The binder covers a patch where an acidic helix, a few strand residues and several loops of the target come together. The patch is mixed in character: carboxylates crowd one side, exposed tryptophans offer broad flat surfaces, and loop backbone leaves hydrogen-bonding groups open. The target is a NUDIX domain-containing protein from an Actinomycetota bacterium, possibly one domain of a longer chain. Nothing here was measured at the bench: every structure and every effect on binding is a computed prediction.

The target sequence is MEAGYEFQRREGAPEAGPGSGDGWVRTTDGRSYWGLFGAAGMLLRHVDETGVARYLLAQRSTRVHRGHGEWAVPGGAIDSHETPVEAALREFDEEMGPIPTGWTVRGIHKVDPLPGVWSYYTCCADVSERLDYDDTLSWESDAARWFTESELSEVELFAPFANVFPTLRAIFEN

The starting binder, a 64-residue minibinder, is GTYTINMTMPKTPQEALAKIRQLKGLHVESRKVPDPEDRARRRKVIFGAIDLLWKEYARLEAAQ

Here is the predicted structure of the unmutated complex.
Amino acid sequence: MEAGYEFQRREGAPEAGPGSGDGWVRTTDGRSYWGLFGAAGMLLRHVDETGVARYLLAQRSTRVHRGHGEWAVPGGAIDSHETPVEAALREFDEEMGPIPTGWTVRGIHKVDPLPGVWSYYTCCADVSERLDYDDTLSWESDAARWFTESELSEVELFAPFANVFPTLRAIFEN
Amino acid sequence: GTYTINMTMPKTPQEALAKIRQLKGLHVESRKVPDPEDRARRRKVIFGAIDLLWKEYARLEAAQ
Repeated sequence: MEAGYEFQRREGAPEAGPGSGDGWVRTTDGRSYWGLFGAAGMLLRHVDETGVARYLLAQRSTRVHRGHGEWAVPGGAIDSHETPVEAALREFDEEMGPIPTGWTVRGIHKVDPLPGVWSYYTCCADVSERLDYDDTLSWESDAARWFTESELSEVELFAPFANVFPTLRAIFEN
Repeated sequence: GTYTINMTMPKTPQEALAKIRQLKGLHVESRKVPDPEDRARRRKVIFGAIDLLWKEYARLEAAQ
């Protein structure tokens, strides 16, 4: 089939239903935030048998226009009827692959750059294993890696994540 | 084999976003394909379609 592309909704396929959060929230002073109902991401931590913590980040793809090459928490727009955790899990599954076994939410961090209008939620969760996501990554990501804290200083981090990482680390330690 | 996606061009930015969401779902389902080469072929086709739709989204949004 060479001539064209035609999308057809198929039974059982994931569906862009009513209440999709995909879209921009834009302010009159020129700021833009992706997600009509806010956005959520999943920060996974694994602590190995020697006590070393590692955090899973994804590298933004060269296919995306902004932030390419930077490492960030996987996430995206919240749909209208989702909790932040539900959105973070759905986005993680779409962008990375199956969440590792034994996952437990340790806490949720919220940033409110537009109070009452747009928020970003980071769901912090511990997991029992580290998975390799190289073969399951979505369009948005070129790579995924488990970083120790010291390794985070050696790569280019998406600035909003870098700014809040000390707070996110403290959530895991509570 | 071959792998193709039937796609009509979206007429609005919202239609483009809906098609992108559908393609992300196809990518998730493609993970169940057991043959690694077939899986990689499907991934390449699906990602190409998503890339095209994001470009079309930008064009449609600018035209509003």

Two binder helices made most of the starting contacts. On helix 1, Leu17 packed on the target's Asp22 and Trp34, Arg21 paired with Asp22 and Asp79, Lys24 with Glu140, and the side chains of His27 and Arg31 hydrogen-bonded to target backbone. On helix 2, Phe47, Ile50, Asp51 and Trp54 gathered around the target's Trp139, while Glu61 paired with Arg26. Each trial below altered the working design, meaning the best design up to that point.

## Trial 1: L17H + L23E

With L17H + L23E installed, the binder was predicted to prove far inferior, and the working design stayed as it was. Leu17 had packed on the target's Asp22 and Trp34; Leu23, further along helix 1, had no steady target contact. The model could not place the variant reliably, so its new contacts cannot be read. A likely reason is that both substitutions put polar or charged groups where greasy ones had been, though the pair cannot be separated.

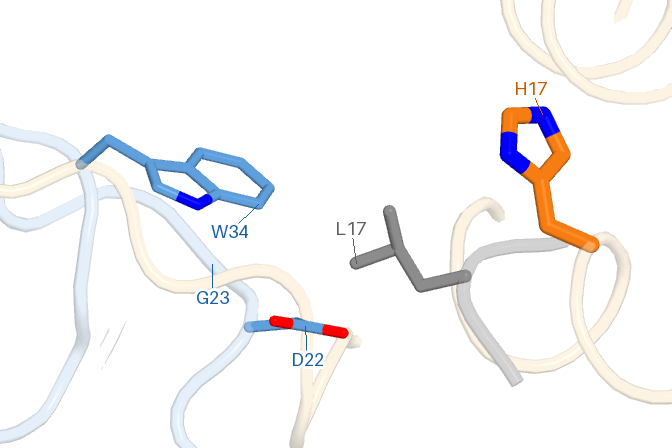
Close-up of L17H, laid onto the earlier design's pose, with the old side chain gray, the new one orange, and the target's Asp22, Gly23 and Trp34 blue. Dashes in these pictures mark polar contacts in a single prediction; only those that persist from model to model count as bonds in the text.

## Trial 2: I50F

The I50F substitution seemed to help, by prediction, and it was carried forward. Position 50 lies on helix 2, where Ile50 had packed on the target's Trp139. Phe50 kept that contact, and the binder's Lys24 newly packed against Glu94. The probable gain is an aromatic ring, larger than isoleucine's side chain, set against a tryptophan.

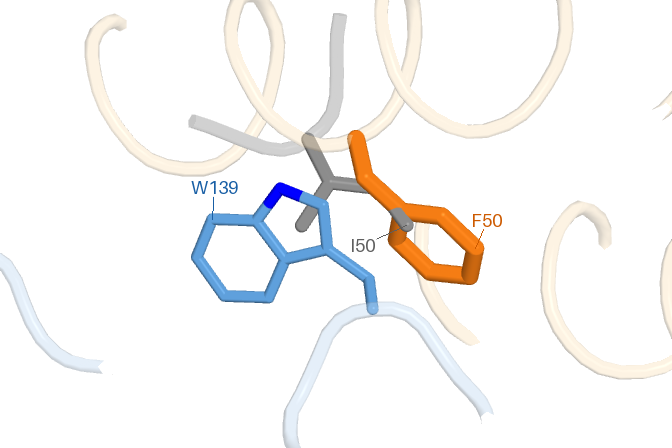
Close-up of I50F beside the target's Trp139.

## Trial 3: R21W + R43G + D51N

On this prediction, R21W + R43G + D51N would make binding far weaker, so the working design was kept. Arg21 had formed salt bridges with the target's Asp22 and Asp79 and a hydrogen bond to Ser20, despite the like charge of Arg90 nearby. Arg43 had reached the backbone of Leu137, and Asp51 had hydrogen-bonded to Trp139 and packed on it. No trustworthy arrangement emerged for the variant. Losing a positive charge beside two aspartates may have contributed, but three substitutions came together and none can be singled out.

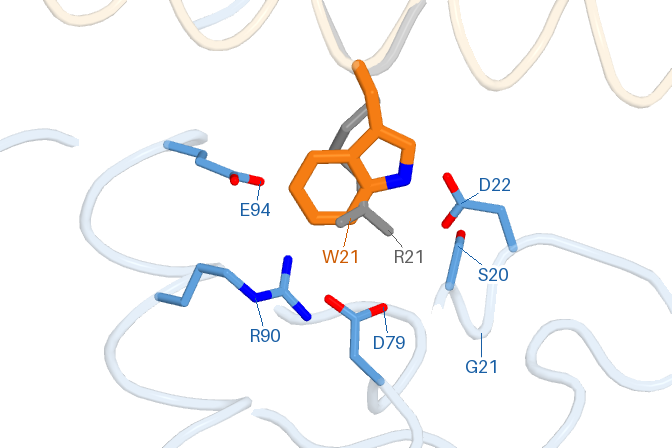
Close-up of R21W, laid onto the earlier design's pose, near the target's Ser20, Gly21, Asp22, Asp79, Arg90 and Glu94.

## Trial 4: R43L + F47N + F50L

With R43L + F47N + F50L, binding was predicted to weaken, and the working design remained in place. All three positions are on helix 2. Leu43 lost the hydrogen bond to Leu137's backbone and only grazed Asp135 and Thr136. Asn47 still packed on Ser138 and Trp139 and added hydrogen bonds to the backbone of Leu137 and Trp139; Leu50 still packed on Trp139. The binder also shifted, giving Arg31 a salt bridge with Asp93 at the cost of its hydrogen bond to Thr136's backbone, and bringing Tyr57 against Trp34. One plausible reason for the decline is the loss of two aromatic rings near Trp139, which the new hydrogen bonds did not offset.

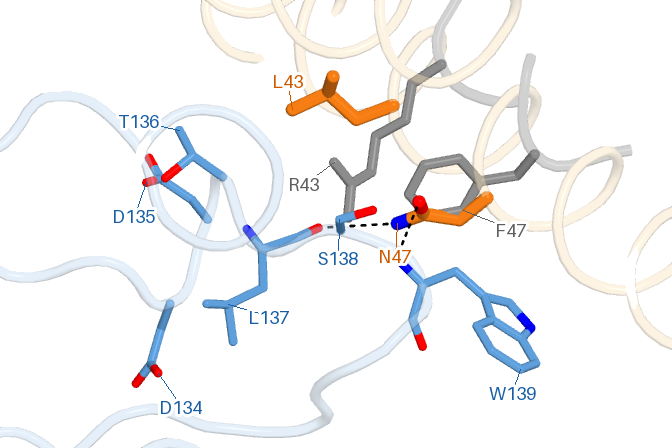
Close-up of R43L and F47N near the target's Asp134 through Trp139.

## Trial 5: R43K + W54Q

The effect of R43K + W54Q on binding was predicted to be favorable, and both substitutions were carried forward. On paper helix 2 gave up a good deal. Lys43 merely brushed Asp135 and Leu137, without Arg43's hydrogen bond, and Gln54 traded Trp54's packing on Trp34 and Trp139 for a hydrogen bond to the backbone of Arg63. Asp51 also lost its hydrogen bond to Trp139. But the pose moved, and helix 1 gained: Leu23 now packed on Trp139, as did Lys24, which added a salt bridge with Glu91. That second acidic partner for Lys24 may explain the improvement, although the pair of substitutions was never split.

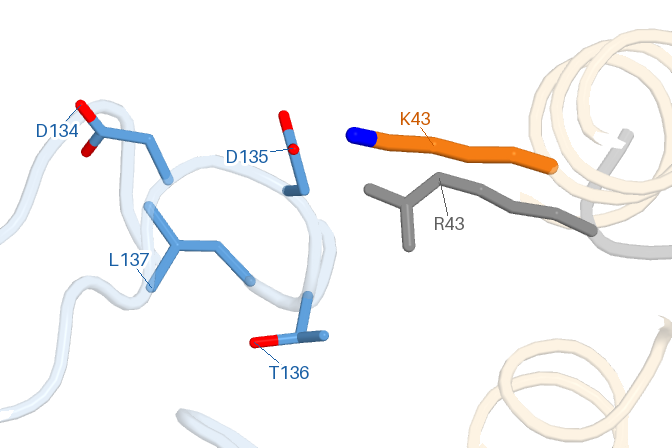
Close-up of R43K near the target's Asp134, Asp135, Thr136 and Leu137.

## Trial 6: I5F + L52Y

With I5F + L52Y installed, the binder was predicted to prove about equivalent, and the working design stood. Ile5, in the N-terminal loop, had lightly touched the target's Gly4, Tyr5 and Glu6, and Leu52, on helix 2, had packed on Tyr5. Neither replacement held a steady target contact, while the binder's Tyr57 gained packing on Trp24. The contacts lost near the target's N-terminus were probably worth little.

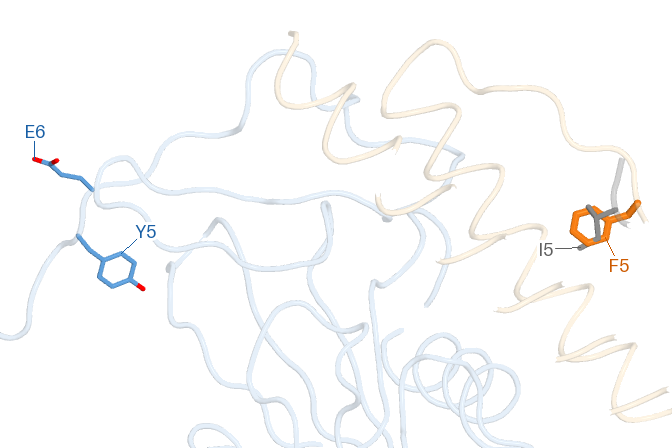
Close-up of I5F near the target's Tyr5 and Glu6.

## Trial 7: L17M + K24R + H27K

The L17M + K24R + H27K change seemed to hurt badly, by prediction, and was not kept. All three sit on helix 1 at contact positions. Leu17 packed on Asp22 and Trp34; Lys24 bridged Glu91 and Glu140 and packed on Glu94 and Trp139; His27 hydrogen-bonded to the backbone of Thr136 and Leu137 and packed on Leu137 and Ser138. The variant's placement was too uncertain to interpret. K24R preserved the positive charge, so charge loss at that position cannot be the reason; which substitution did the damage is unknown.

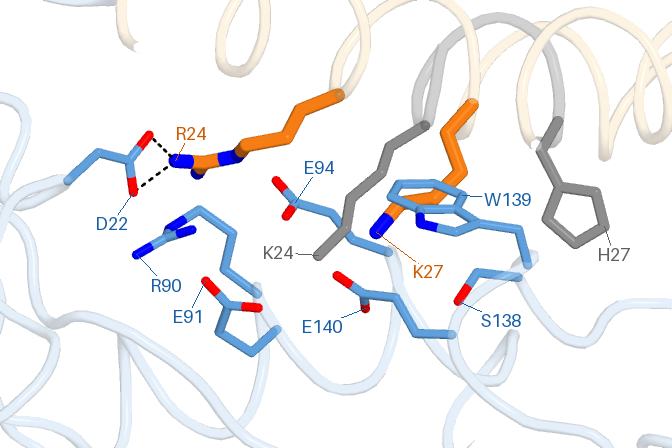
Close-up of K24R and H27K near the target's Asp22, Arg90, Glu91, Glu94, Ser138, Trp139 and Glu140.

## Trial 8: K55E

On this prediction, K55E would make binding no different, and the working design was retained. Lys55, on helix 2, had no steady target contact, and neither did Glu55. The pose shifted enough to cost Gln54 its hydrogen bond to Arg63's backbone. Even a reversal of charge probably matters little where no target group is near enough to feel it strongly.

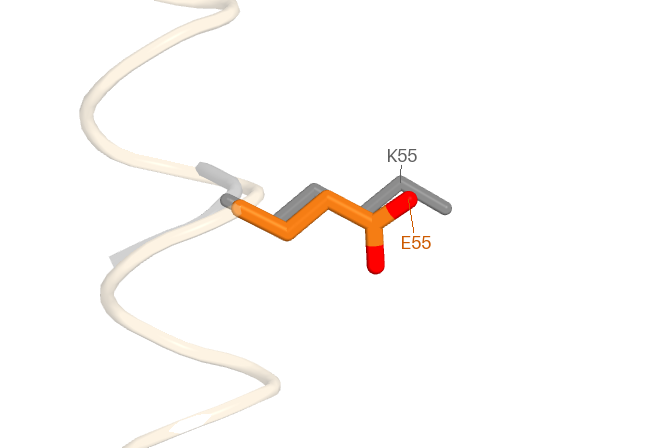
Close-up of K55E, with no target residue close enough to be drawn.

## Trial 9: A18V

With A18V, binding was predicted to hold roughly steady, and the working design did not change. Ala18 is on helix 1, next to Leu17, but made no steady contact with the target. Val18 made none either. The small increase in bulk evidently gained no useful surface, which fits the flat result.

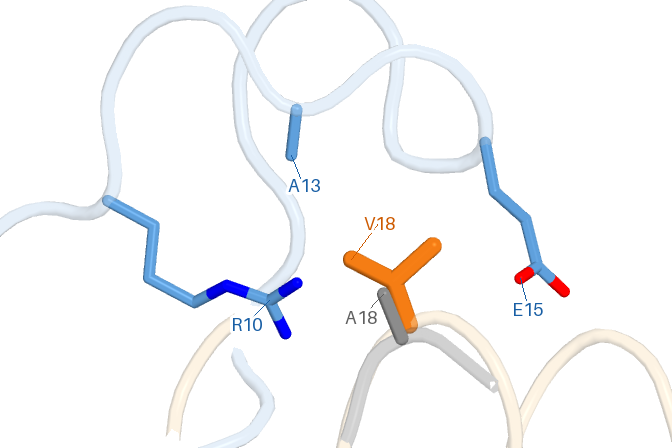
Close-up of A18V, with the target's Arg10, Ala13 and Glu15.

## Trial 10: K24N

The effect of K24N on binding was predicted to be detrimental, and the working design kept its lysine. Here a single substitution tested one side chain on helix 1. Asn24 still packed on the target's Glu94 and Trp139, but the salt bridges with Glu91 and Glu140 were gone. Asparagine is shorter than lysine and uncharged, so the lost charge pairing is the likely reason.

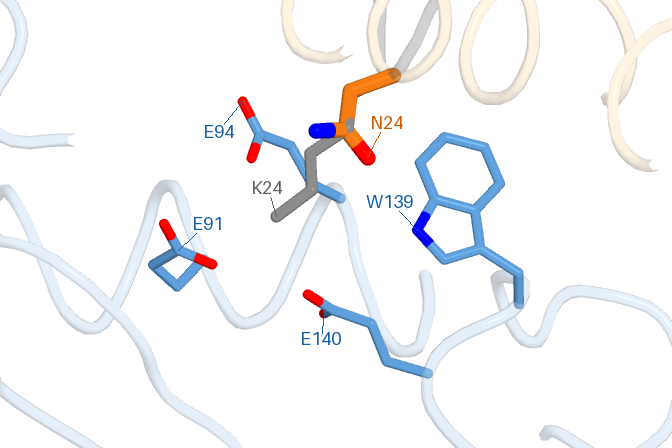
Close-up of K24N near the target's Glu91, Glu94, Trp139 and Glu140.

## Trial 11: N6I

With N6I installed, the binder was predicted to prove much the same, and the working design was left alone. Asn6, in the N-terminal loop, had only grazed the target's Glu6, and Ile6 had no steady contact. As the pose shifted, Ile46 came to pack on Trp139 and Tyr57 on Trp24, while Lys24 lost its salt bridge with Glu91. These gains and losses may have roughly cancelled.

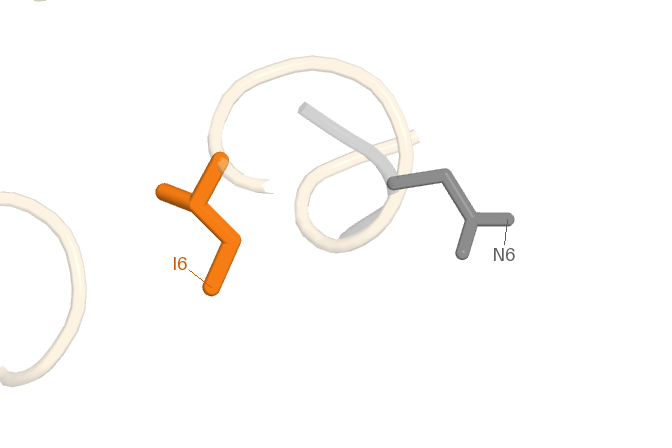
Close-up of N6I, with the old binder laid onto the new pose and no target residue close enough to be drawn.

## Trial 12: L52Y

The L52Y change seemed to do next to nothing, by prediction, and was not carried forward. This was one half of trial 6, now on its own. Leu52's packing on the target's Tyr5 disappeared again, and Tyr52 found no steady partner. That contact, at the edge of the interface, was apparently dispensable.

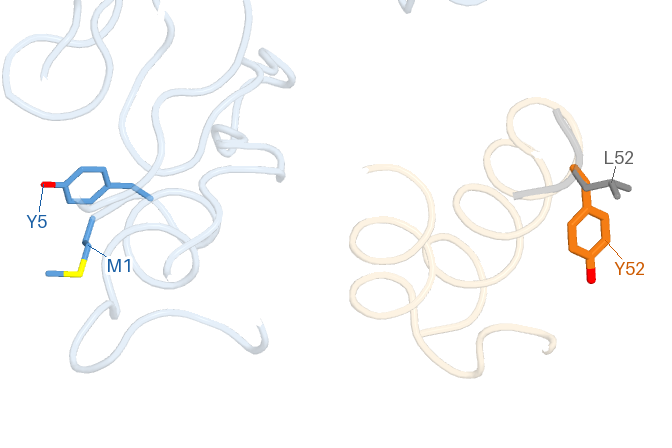
Close-up of L52Y near the target's Met1 and Tyr5.

## Trial 13: K24A + K43L

On this prediction, K24A + K43L would make binding far weaker, and the working design was kept. Lys24 had bridged Glu91 and Glu140 and packed on Glu94 and Trp139, whereas Lys43 had made only passing contact with Asp135 and Leu137. No dependable pose was found for the variant. Both substitutions removed a positive charge near acidic residues, a plausible cause, but this trial alone could not divide the blame.

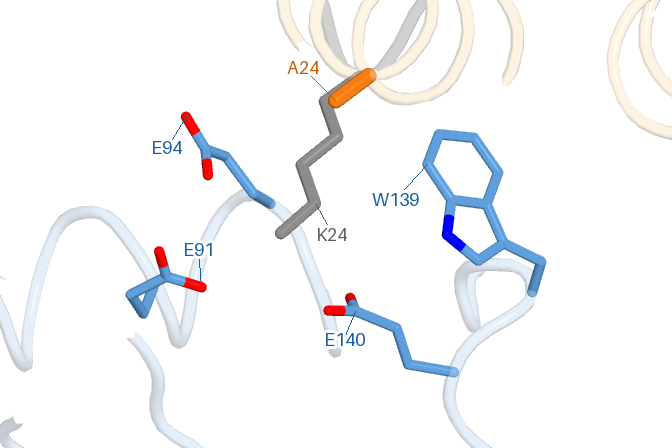
Close-up of K24A, laid onto the earlier design's pose, near the target's Glu91, Glu94, Trp139 and Glu140.

## Trial 14: L23I + K24Y

With L23I + K24Y, binding was predicted to weaken greatly, and the working design was unchanged. Leu23 had packed on Trp139, next to Lys24 with its two salt bridges. The variant could not be positioned with any assurance. Tyrosine offers an aromatic ring but no positive charge for the surrounding glutamates, which may be why it failed to substitute for lysine; L23I cannot be ruled out as a contributor.

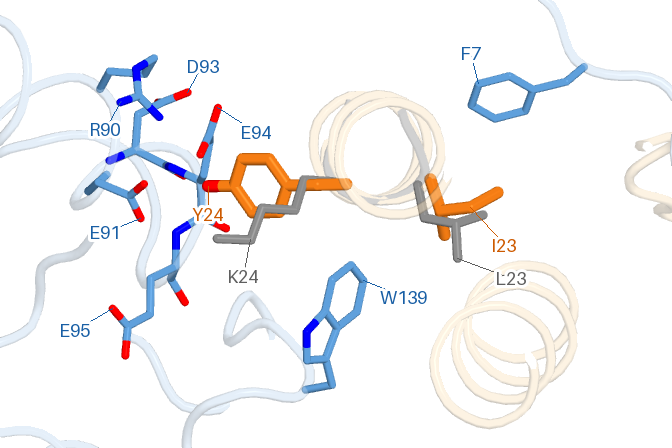
Close-up of L23I and K24Y, laid onto the earlier design's pose, near target residues including Arg90, Glu91, Glu94 and Trp139.

## Trial 15: T8V + Q22W

The effect of T8V + Q22W on binding was predicted to be close to neutral, and the working design stayed put. Neither original residue had a steady target contact. Val8, in the loop, now lightly touched the target's Arg9, Trp22, on helix 1, packed on Ala13 and Pro14, and Asn6 packed on Arg10 after a shift in pose. The added contacts all lay on the target's N-terminal stretch, which probably offers little binding energy.

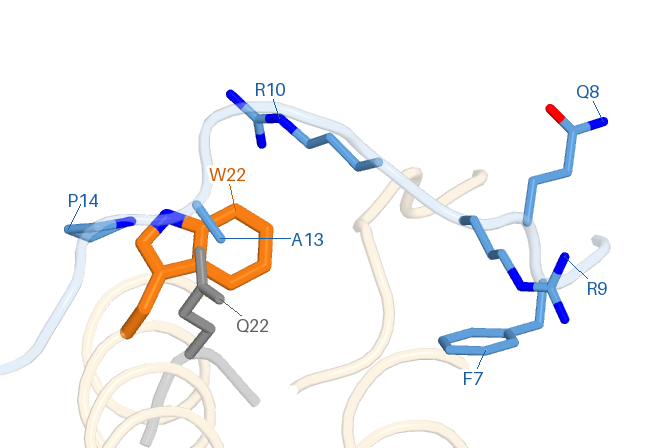
Close-up of Q22W near the target's Phe7, Gln8, Arg9, Arg10, Ala13 and Pro14.

## Trial 16: R31Y + A49T + L52E

With R31Y + A49T + L52E installed, the binder was predicted to prove superior, and all three substitutions were carried forward. Arg31, on helix 1, had hydrogen-bonded to the backbone of Asp93, Glu94 and Thr136 and packed on Thr136. Tyr31 kept only the backbone bond at Asp93, but added a hydrogen bond to that residue's side chain and packed on Gly97, Pro98 and Thr136. Thr49 made no steady contact, and Glu52 gave up the packing on Tyr5. Elsewhere His27 gained a hydrogen bond to Ser138's backbone and Ile46 packed on Trp139, while Gln54 lost its bond to Arg63's backbone. Tyrosine's aromatic surface against the Pro98 loop is the likeliest source of the gain, though the three changes were not separated.

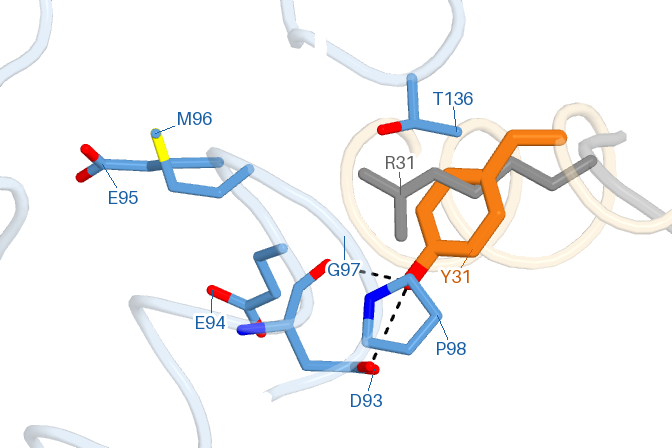
Close-up of R31Y near the target's Asp93 through Pro98 and Thr136.

## Trial 17: Y31R + F50I

The Y31R + F50I change seemed to hurt severely, by prediction, and was dropped. It restored the starting residues at both positions. Arg31 recovered its hydrogen bonds to the backbone of Asp93, Glu94 and Thr136 but lost the packing on Gly97 and Pro98. Ile50 still packed on Trp139 but no longer on Arg63. Leu23 also left Trp139, and Lys24 lost its salt bridge with Glu91 and its packing on Glu94; Tyr57's new packing on Trp24 did not compensate. Losing two aromatic side chains together is a reasonable explanation, with the share of each unknown.

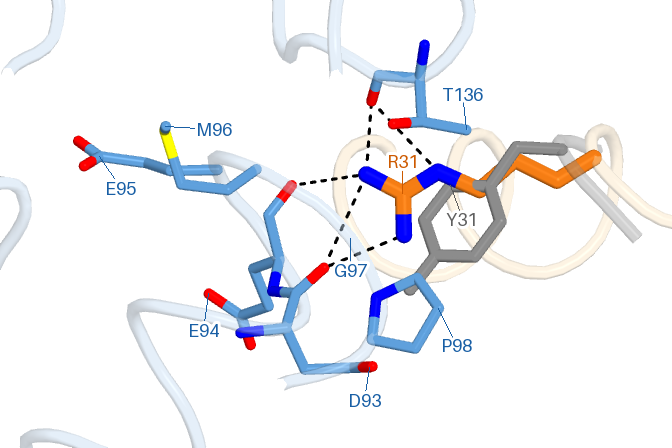
Close-up of Y31R near the target's Asp93 through Pro98 and Thr136.

## Trial 18: R21L + I46F

On this prediction, R21L + I46F would make binding far weaker, and the working design was retained. Arg21 had paired with Asp22 and Asp79 and hydrogen-bonded to Ser20; Ile46, on helix 2, had packed on Trp139. The variant's contacts could not be determined with confidence. Leucine cannot pair with the two aspartates, which may account for much of the loss, but I46F was never tried alone.

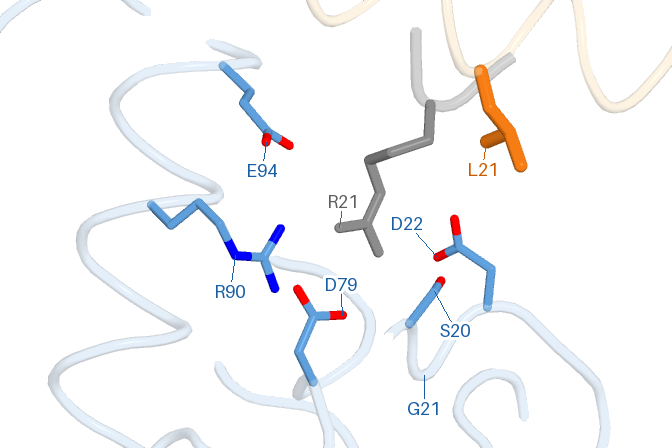
Close-up of R21L near the target's Ser20, Gly21, Asp22, Asp79, Arg90 and Glu94.

## Trial 19: K24A

With K24A, binding was predicted to weaken drastically, and the working design kept Lys24. By this stage the lysine bridged Glu91, Glu94 and Glu140 and packed on Glu94 and Trp139. Its replacement by alanine, with nothing else altered, left the model without a convincing pose. Alanine has neither the charge nor the reach to serve those glutamates, the probable reason for so large an effect.

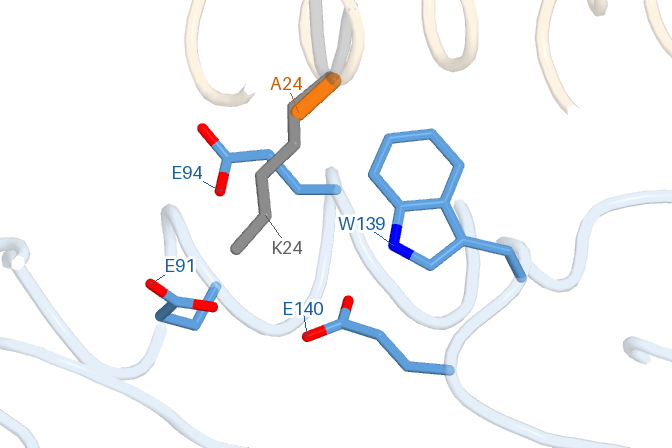
Close-up of K24A, laid onto the earlier design's pose, near the target's Glu91, Glu94, Trp139 and Glu140.

## What this target wants from a binder

The best design overall was the one that emerged from trial 16, predicted to bind far better than the start. It carries R31Y, R43K, A49T, I50F, L52E and W54Q: GTYTINMTMPKTPQEALAKIRQLKGLHVESYKVPDPEDRARRKKVIFGTFDELQKEYARLEAAQ

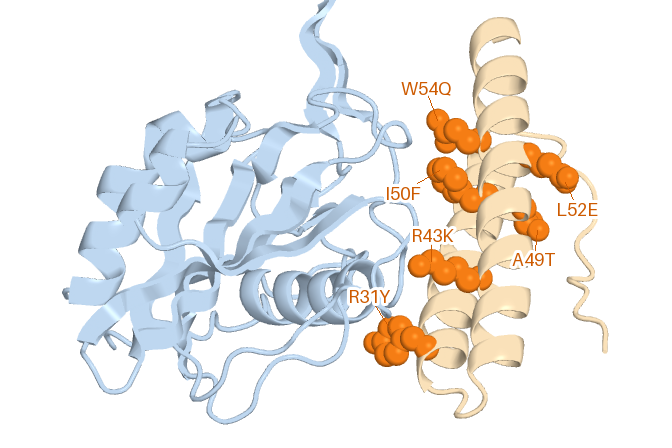
The whole final complex, with the target pale blue, the binder pale orange, and the side chains that differ from the start shown as orange spheres.

The predictions favor, above all, a lysine at binder position 24, facing the target's Glu91, Glu94 and Glu140. Asparagine and alanine each weakened predicted binding when tried alone, so neutral replacements there are best avoided. Arginine appeared only in a losing combination and remains unsettled.

Around the target's Trp139, the predictions favor hydrophobic and aromatic side chains on helix 2. Phenylalanine at position 50 helped on its own, and Phe47 and Ile46 pack nearby. Tyrosine at position 31 looks well suited to the loop at Gly97 and Pro98 while still bonding to Asp93, though its benefit was only seen alongside other changes.

Arg21, opposite Asp22 and Asp79, and Leu17, against Asp22 and Trp34, are sensibly kept: every trial that altered them fared far worse, but always with other substitutions present. The same caution applies to His27, which reaches loop backbone. Position 43 accepted lysine in a winning pair, so arginine's hydrogen bond there was not essential.

Positions 5, 6, 8, 18, 22, 52 and 55 tolerated the changes tried with little predicted effect. New contacts with the target's N-terminal stretch brought no clear return. The predictions therefore favor spending design effort on the glutamates, Trp139 and the neighboring loops, and judging a contact by the company it keeps, since a gain at the edge did not make up for a loss at the center.